Mutations in an antibody Fv modelled against a Tissierellia TIGR04540 family protein

The starting design is an antibody Fv that sits across helices and a connecting loop of its target, a TIGR04540 family protein from Tissierellia.

Target sequence: MITYYKNQIDLANSLKNIIDKYWAMEVDEEEFIKYLKQVAEKNKDLLYKEGDYTTTVRQKLGVKRLGLLTKILENS

Starting design: VH: EVQLVESGGVLVKPGGSLKLSCAASGFTFSDYAMSWVRQTPEKRLEWVATINSDGTRKYYTDDVKGRFTVSRDNARNNLFLQMSHLRSEDTGIYYCSRTGGMIVLEFWGRGTTLTVSS VL: DIQMTQSPTSLSVSVGETVTITCRISENISFRLAWYQQKEGKSPQLLVYAADLLEDGVPSRFSGSGSGTQYSLKINSLQSEDFGNYYCQHNYRYPTTFGGGTKVEIK

Modelled complex:
């Protein structure tokens, strides 16, 4: 399980893939939430810029995945 | 434009068998989970089955387990529902749906009507 | 199983009024609730997912709210095309189930 990423593209691809697996009901919800929270905490500088998601993350994930990600991260 | 077209709904006697089809277009079918949902004559909505994007995982509501099988052909963009041992309570309009996260039914087809009656 | 109680069962309202439909659930489902609209003779359409996230193309007069065991769909300044049936759906676990529906009709 990789929780540190070297660049925004690798982070965005990993987030997209795990969200898609969750949507397809291929991953356990508790483990999914735990993973998203860990990745967000450990990669803040790749995920966020000036209080918003970075352009790469925004473009790669799209509105629906970002909506879900935001909802999960806001429900600590 | 996402399009989902169901077919195969007819009048069937109790105990009978039937296969419903759903033709998908306007999106990359193999990237998405798909669901069957039915609407009873009383207008209640009932989730029936979900199949993940590659078909390796299938989920069913309890009262159809052992009688219904969901399947997909990603090469031809088709979703199927094989039904057997049909009962009068299986009567309804059957919709296929492109399924998003948390079993959210993003787009619904036009529906096909199944009637199970003597 | 998770019980879902949708209220009211029906509403008679005029264009321009504000409508609130409520879905009460027998256990905490967090934010795992969706709302659907079904116009007469048509298929259902997704309005809201994750309790309060609006599906693309849905007018901003629709909004979802709530948490835990109670959720609401609000239609501000109802339009003539908004008449129809509305359903909530929990998607907290299998099996996913729907509320009984709310018919919104012209007064």

Binder residues carry the prefix H: (heavy chain) or L: (light chain) and are numbered sequentially along each chain. Unprefixed residues belong to the target. Nothing is measured in a laboratory: the structures are computed, and each effect is judged from the predicted interface.

CDR-H2 meets the target loop, where H:Tyr59 rests against Met25 and H:Arg57 hydrogen-bonds to the Met25 backbone while lying along Glu26. H:Asp54 sits near Glu26, which shares its negative charge. In CDR-H3, H:Met102 contacts Tyr22 and Leu68. Salt bridges join H:Glu106 and L:Glu55 to Lys64, L:Asp52 to Lys71, and L:Arg32 to Glu29. The light chain also sets L:Tyr49 against Lys64, L:Leu53 against Gly67, L:Phe31 against Lys71 and Asn75, and L:Tyr94 against Met25. Each round mutates the best design so far, called the parent.

Round 1. The predicted effect of leucine in place of H:Tyr59, tyrosine in place of L:Phe31 and aspartate in place of L:Ala50 is to reduce binding. In the parent, the two aromatic rings cover Met25, Lys71 and Asn75, while L:Ala50 in CDR-L2 grazes Lys71. The variant cannot be placed reliably on the target, so contacts do not show which mutation is responsible. The parent is kept.

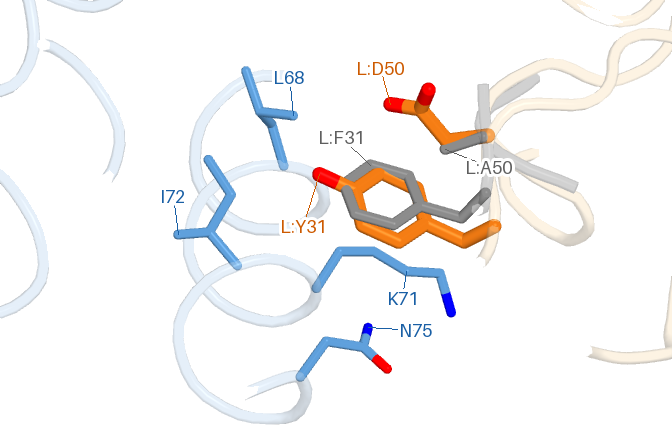
Tyrosine in place of L:Phe31 and aspartate in place of L:Ala50 near Leu68, Lys71, Ile72 and Asn75, with old side chains gray, new ones orange and target residues blue. Each close-up shows one of several predicted models, with close polar atoms joined by dashes; the description keeps to bonds found in a majority of the models.

Round 2. With glycine in place of H:Ser53 and tryptophan in place of L:Tyr49, the modelled complex is likely about as tight as the parent's. The glycine gives up only a marginal contact between CDR-H2 and Glu26. The framework tryptophan lies against Lys64 as the tyrosine does, suggesting that either ring can support the lysine's hydrocarbon stem. Neither mutation is retained.

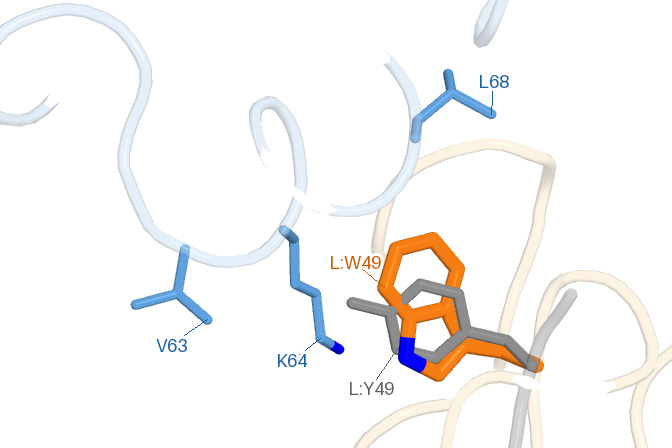
Tryptophan in place of L:Tyr49, beside Val63, Lys64 and Leu68.

Round 3. For histidine in place of H:Gly101, the computed verdict is an impaired binder. This CDR-H3 glycine lies just within reach of Trp23, and the variant has no dependable pose. The ring may lack room, or the loop may need the backbone freedom of glycine. The parent stands.

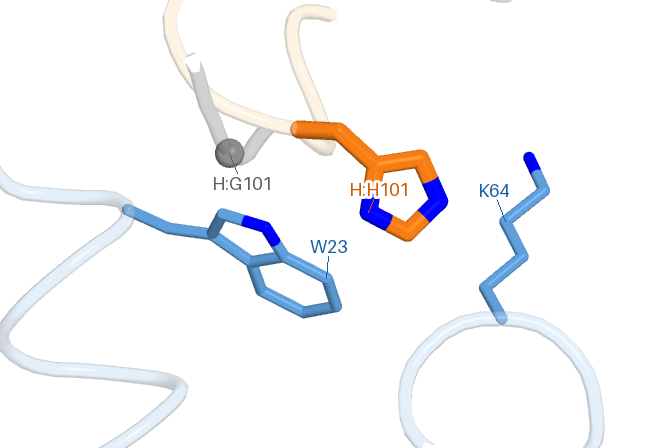
Histidine in place of H:Gly101, with Trp23 and Lys64.

Round 4. Predicted binding with leucine in place of H:Arg57 trails that of the parent. The arginine lies along Glu26 and donates a hydrogen bond to the Met25 backbone, which a leucine side chain cannot do. Losing that bond and a positive charge beside an acidic loop is a plausible cause, although the variant's placement is uncertain. The arginine stays.

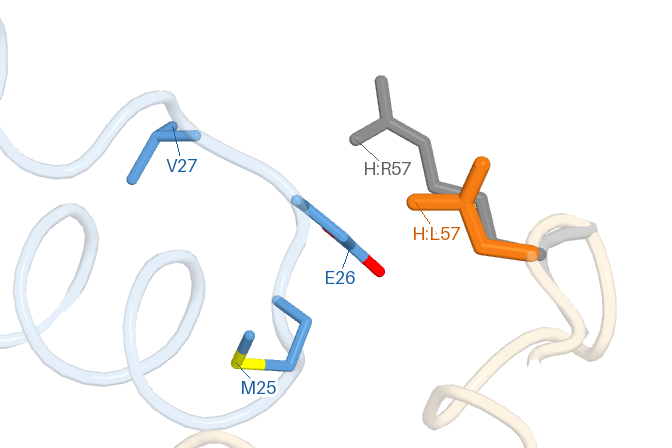
Leucine in place of H:Arg57, overlaid on the parent's pose near Met25, Glu26 and Val27.

Round 5. What leucine in place of both H:Gly100 and H:Gly101 does, together with asparagine in place of L:Ala50, is lower predicted binding. In the parent the glycines skim Trp23 and the alanine skims Lys71. No trustworthy pose emerges for the variant. The result agrees with the sensitivity of H:Gly101 in round 3, but the mutations cannot be judged separately, and all are dropped.

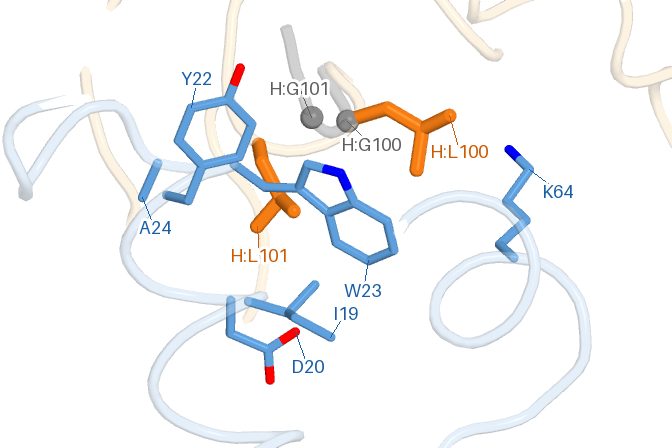
Leucine in place of H:Gly100 and H:Gly101, overlaid on the parent's pose near Tyr22, Trp23, Ala24 and Lys64.

Round 6. The complex bearing methionine in place of H:Gly100 is predicted to be far tighter than the parent's. Where glycine hardly reaches Trp23, methionine settles against both Trp23 and Lys64. Its flexible, nonpolar side chain probably fills vacant space between the indole ring and the lysine stem. Nearby, H:Asn52 gains a hydrogen bond to the Met25 backbone, and H:Met102 trades its packing against Tyr22 for Glu29. This variant becomes the parent.

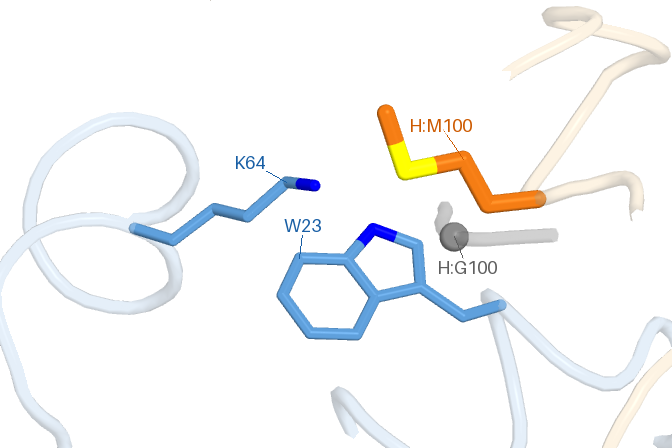
Methionine in place of H:Gly100, with Trp23 and Lys64.

Round 7. For phenylalanine in place of H:Met102, the modelled verdict is a weaker binder. The methionine rests on Glu29, whereas the ring only brushes Tyr22 and Glu29, and the bond from H:Asn52 to the Met25 backbone disappears. A rigid ring may follow this surface less well in the present loop. The mutation is set aside.

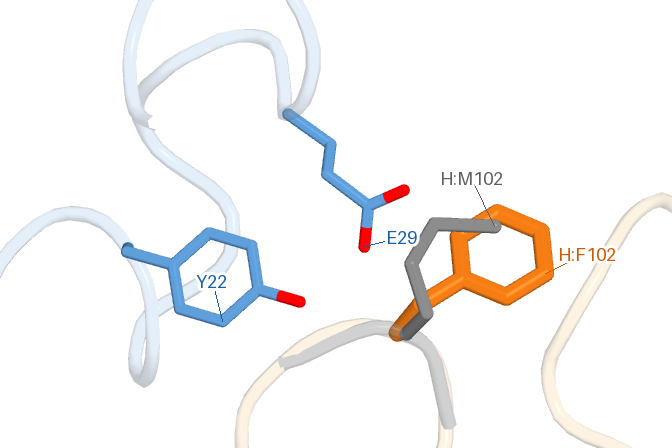
Phenylalanine in place of H:Met102, near Tyr22 and Glu29.

Round 8. With lysine in place of H:Asp54 and isoleucine in place of H:Lys58, predicted binding surpasses that of the parent. Neither original CDR-H2 residue holds a steady contact in the parent, nor does the new isoleucine. H:Lys54, however, lies against Glu26 and hydrogen-bonds to it through its own backbone, while H:Asn52 and the H:Ser53 backbone also gain bonds to Glu26. Replacing a negative charge with a positive one plausibly lets the loop close around the glutamate, although neither mutation is tested alone. Both are carried forward.

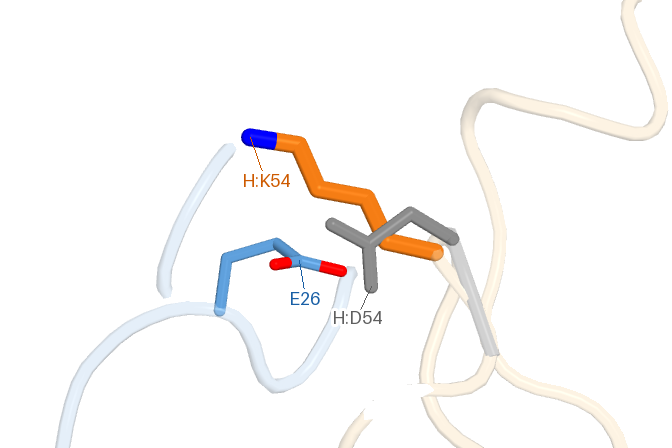
Lysine in place of H:Asp54, beside Glu26.

Round 9. The effect of phenylalanine in place of H:Met102 and alanine in place of H:Ile103 is to leave predicted binding about as it is. The ring again makes only glancing contact with Tyr22 and Glu29, and the alanine gives up the isoleucine's faint contact with Met25. L:Ala50 and L:Leu53 also cease to pack against Lys71. The alanine might offset the cost seen in round 7, but the parent has changed since then. Neither mutation is kept.

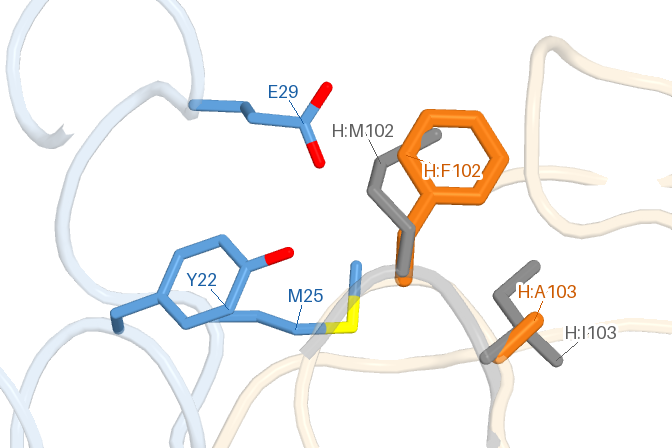
Phenylalanine in place of H:Met102 and alanine in place of H:Ile103, with Tyr22, Met25 and Glu29.

Round 10. With serine in place of H:Thr56 and glutamate in place of H:Gly101, the complex is expected to be far looser than the parent's. The serine, like the threonine, scarcely meets Glu26. The glutamate preserves the glycine's main-chain hydrogen bond with Trp23 and adds packing against Tyr22, Trp23 and Met25, while H:Arg57 regains its bond to the Met25 backbone. Added contact need not be favorable: a carboxylate among largely nonpolar groups probably sheds water without compensation. That reading fits the earlier results at H:Gly101, though the serine is not excluded. The parent is unchanged.

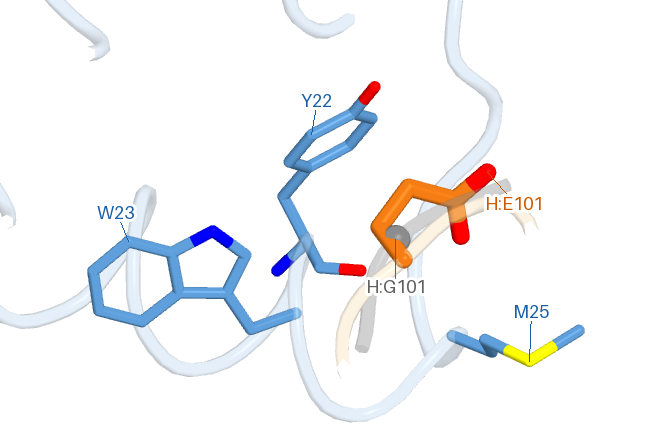
Glutamate in place of H:Gly101, with Tyr22, Trp23 and Met25.

Round 11. For serine in place of H:Thr50 and arginine in place of H:Ser53, the computed verdict is an equivalent binder. H:Ser50 still contacts Met25. The arginine keeps the backbone bonds to Ala24 and Glu26 and leans on both residues, but lacks the serine's side-chain bond to Glu26. H:Lys54 exchanges its backbone bond to Glu26 for a salt bridge, and H:Arg57 gains contact there, while H:Asn52 loses its bond to Met25 and L:Leu53 leaves Lys71. Gains and losses appear to cancel, and the parent remains.

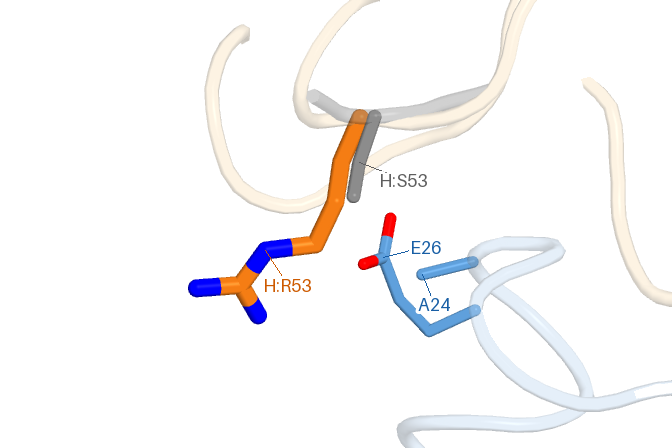
Arginine in place of H:Ser53, beside Ala24 and Glu26.

Round 12. Predicted binding with valine in place of H:Thr99 and glutamate in place of L:Tyr49 falls far behind that of the parent. The CDR-H3 threonine lightly touches Trp23 and Met25, and the tyrosine supports Lys64. Glutamate could in principle pair with that lysine, but it removes the ring and adds an acid where H:Glu106 and L:Glu55 already serve. With no reliable pose and the valine also present, this explanation is tentative. Both mutations are discarded.

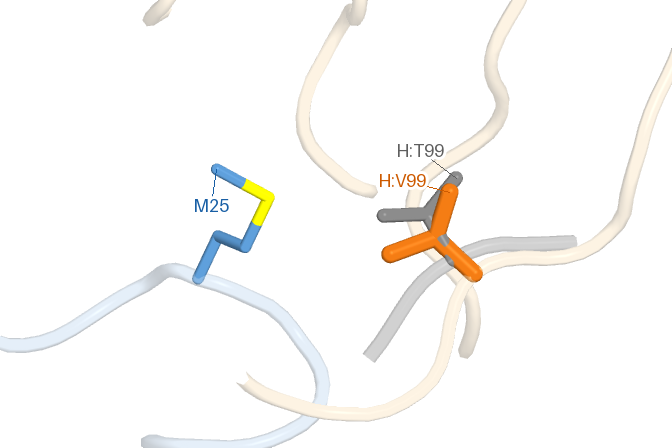
Valine in place of H:Thr99, near Met25.

Round 13. What tyrosine in place of both H:Ser53 and H:Glu106 does is weaken predicted binding. H:Tyr53 lies against Ala24 and Glu26 and bonds to both, but its backbone no longer bonds to Glu26, and H:Asn52 and H:Lys54 lose their bonds to that residue too. H:Tyr106 replaces the salt bridge to Lys64 with a slight touch. New bonds from H:Arg57 to the Glu26 backbone and from the H:Met102 backbone to Tyr22 apparently do not compensate. Either site could be responsible, and the parent is kept.

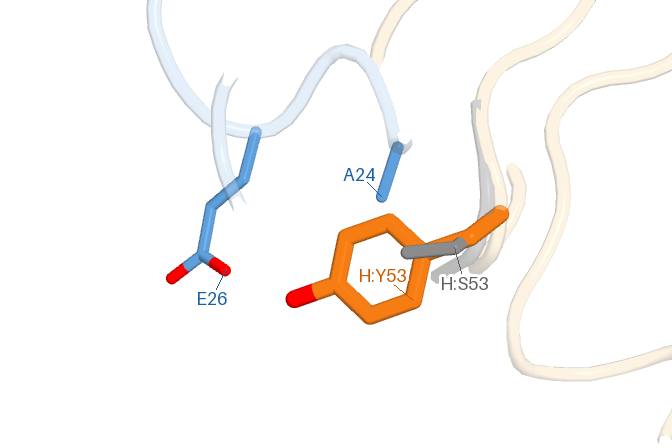
Tyrosine in place of H:Ser53, beside Ala24 and Glu26.

Round 14. With glutamate in place of H:Asp31 and threonine in place of H:Ser53, the modelled complex is likely looser than the parent's. Either acid in CDR-H1 merely grazes Ala24. The threonine keeps the bonds to Glu26 but loses the main-chain bond with Ala24, while H:Lys54 disengages from Glu26 and H:Asn52 loses its bond to Met25. Branching close to the backbone may distort this turn, though the threonine is not tested alone. Neither mutation is retained.

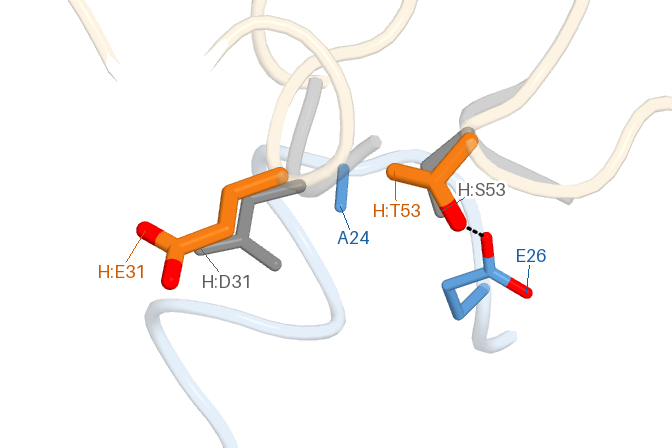
Threonine in place of H:Ser53 and glutamate in place of H:Asp31, with Ala24 and Glu26.

Round 15. For serine in place of L:Thr96, the prediction is a binder on a par with the parent. Neither residue at this CDR-L3 position makes lasting contact with the target, so the missing methyl group seems to matter little. The parent stands.

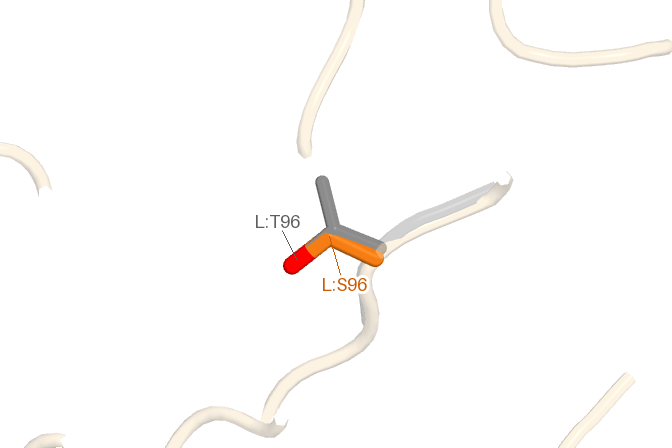
Serine in place of L:Thr96, with no target residue close enough to draw.

Round 16. Computed binding with serine in place of H:Asp31 resembles that of the parent. Both residues only just reach Ala24, suggesting that the negative charge contributes little here. The parent is again kept.

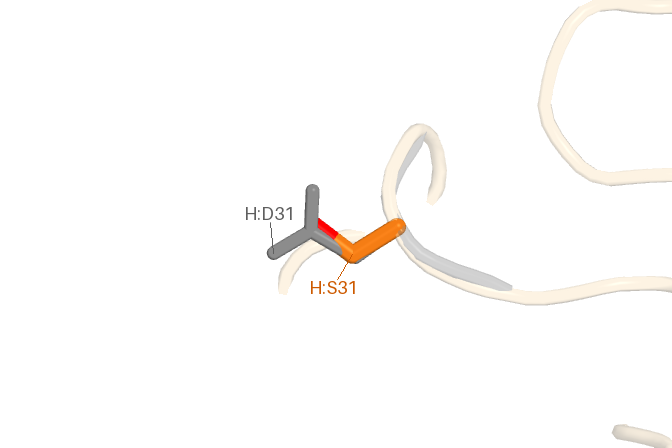
Serine in place of H:Asp31, with no target residue near enough to show.

Round 17. The effect of asparagine in place of L:Ser30 is to leave expected binding essentially unchanged. The CDR-L1 serine has no stable contact, and the longer asparagine just reaches Asn75. Lys71 loses a bond from the L:Ala50 backbone and its contact with L:Leu53, without evident net cost. The mutation is not adopted.

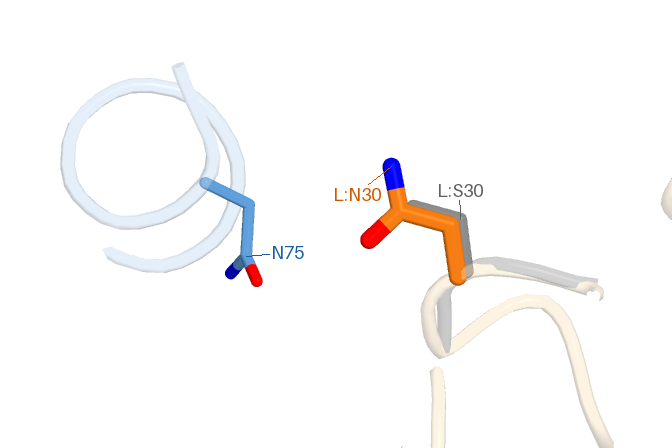
Asparagine in place of L:Ser30, near Asn75.

Round 18. With serine in place of H:Asp31, alanine in place of H:Ile103 and serine in place of L:Thr96, the modelled complex is likely tighter than the parent's. H:Ser31 still grazes Ala24, H:Ala103 gives up a faint contact with Met25, and L:Ser96 stays out of steady contact. H:Asn52 loses its bond to the Met25 backbone, and H:Met102 no longer rests on Glu29. These contacts do not explain the gain. Each serine is neutral alone and the alanine is never tested alone, so the credit belongs to the combination, which is carried forward.

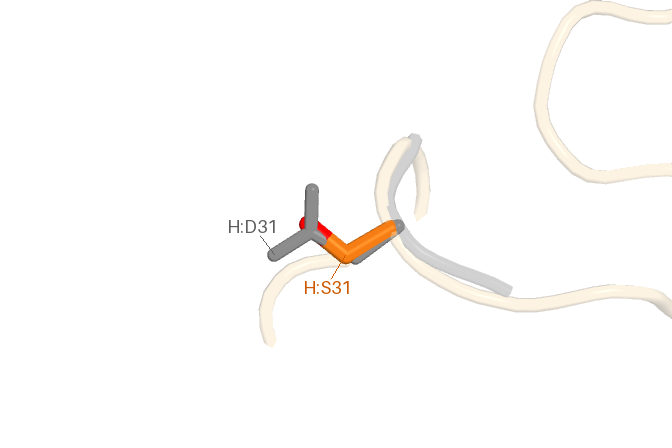
Serine in place of H:Asp31, with no target residue within drawing range.

The round 18 variant is the best design overall and is predicted to bind far better than the starting design. It carries H:Ser31, H:Lys54, H:Ile58, H:Met100, H:Ala103 and L:Ser96.

Final design: VH: EVQLVESGGVLVKPGGSLKLSCAASGFTFSSYAMSWVRQTPEKRLEWVATINSKGTRIYYTDDVKGRFTVSRDNARNNLFLQMSHLRSEDTGIYYCSRTMGMAVLEFWGRGTTLTVSS VL: DIQMTQSPTSLSVSVGETVTITCRISENISFRLAWYQQKEGKSPQLLVYAADLLEDGVPSRFSGSGSGTQYSLKINSLQSEDFGNYYCQHNYRYPSTFGGGTKVEIK

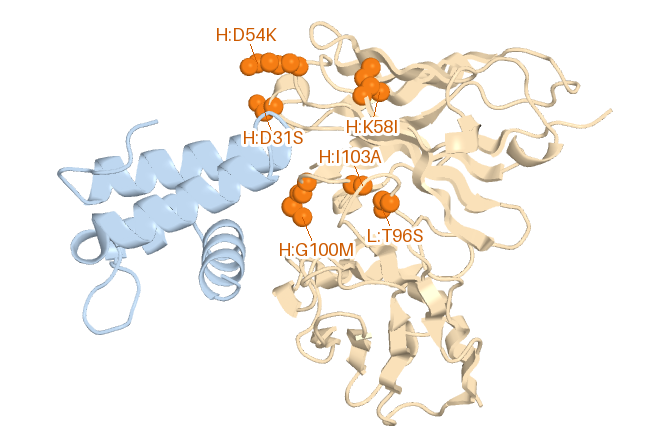
The whole final complex, with the target pale blue, the binder pale orange and side chains that differ from the start shown as orange spheres.

The predictions favor a binder that holds the stretch from Trp23 to Glu26 together with the helix bearing Lys64 and Lys71. The clearest preference is for a long, flexible, nonpolar side chain against Trp23 and Lys64, supplied by H:Met100. Its neighbor H:Gly101 bonds to Trp23 through the main chain and is best left as glycine, since every variant replacing it fares worse. Met25 is enclosed by H:Ala33, H:Thr50, H:Asn52 and H:Tyr59. Glu26 appears to want hydrogen-bond donors and a positive neighbor, as provided by H:Asn52, H:Ser53 and H:Lys54. The favored design also matches the other target charges, with H:Glu106 and L:Glu55 at Lys64, L:Asp52 at Lys71 and L:Arg32 at Glu29, and lays the aromatic rings of L:Tyr49 and L:Phe31 against the lysines.

Single mutations argue against histidine in place of H:Gly101, leucine in place of H:Arg57 and phenylalanine in place of H:Met102, at least in the parents tested. Combined mutations suggest, less firmly, avoiding an acid at H:Gly101 or L:Tyr49, threonine or tyrosine at H:Ser53, and loss of the salt bridge from H:Glu106 to Lys64.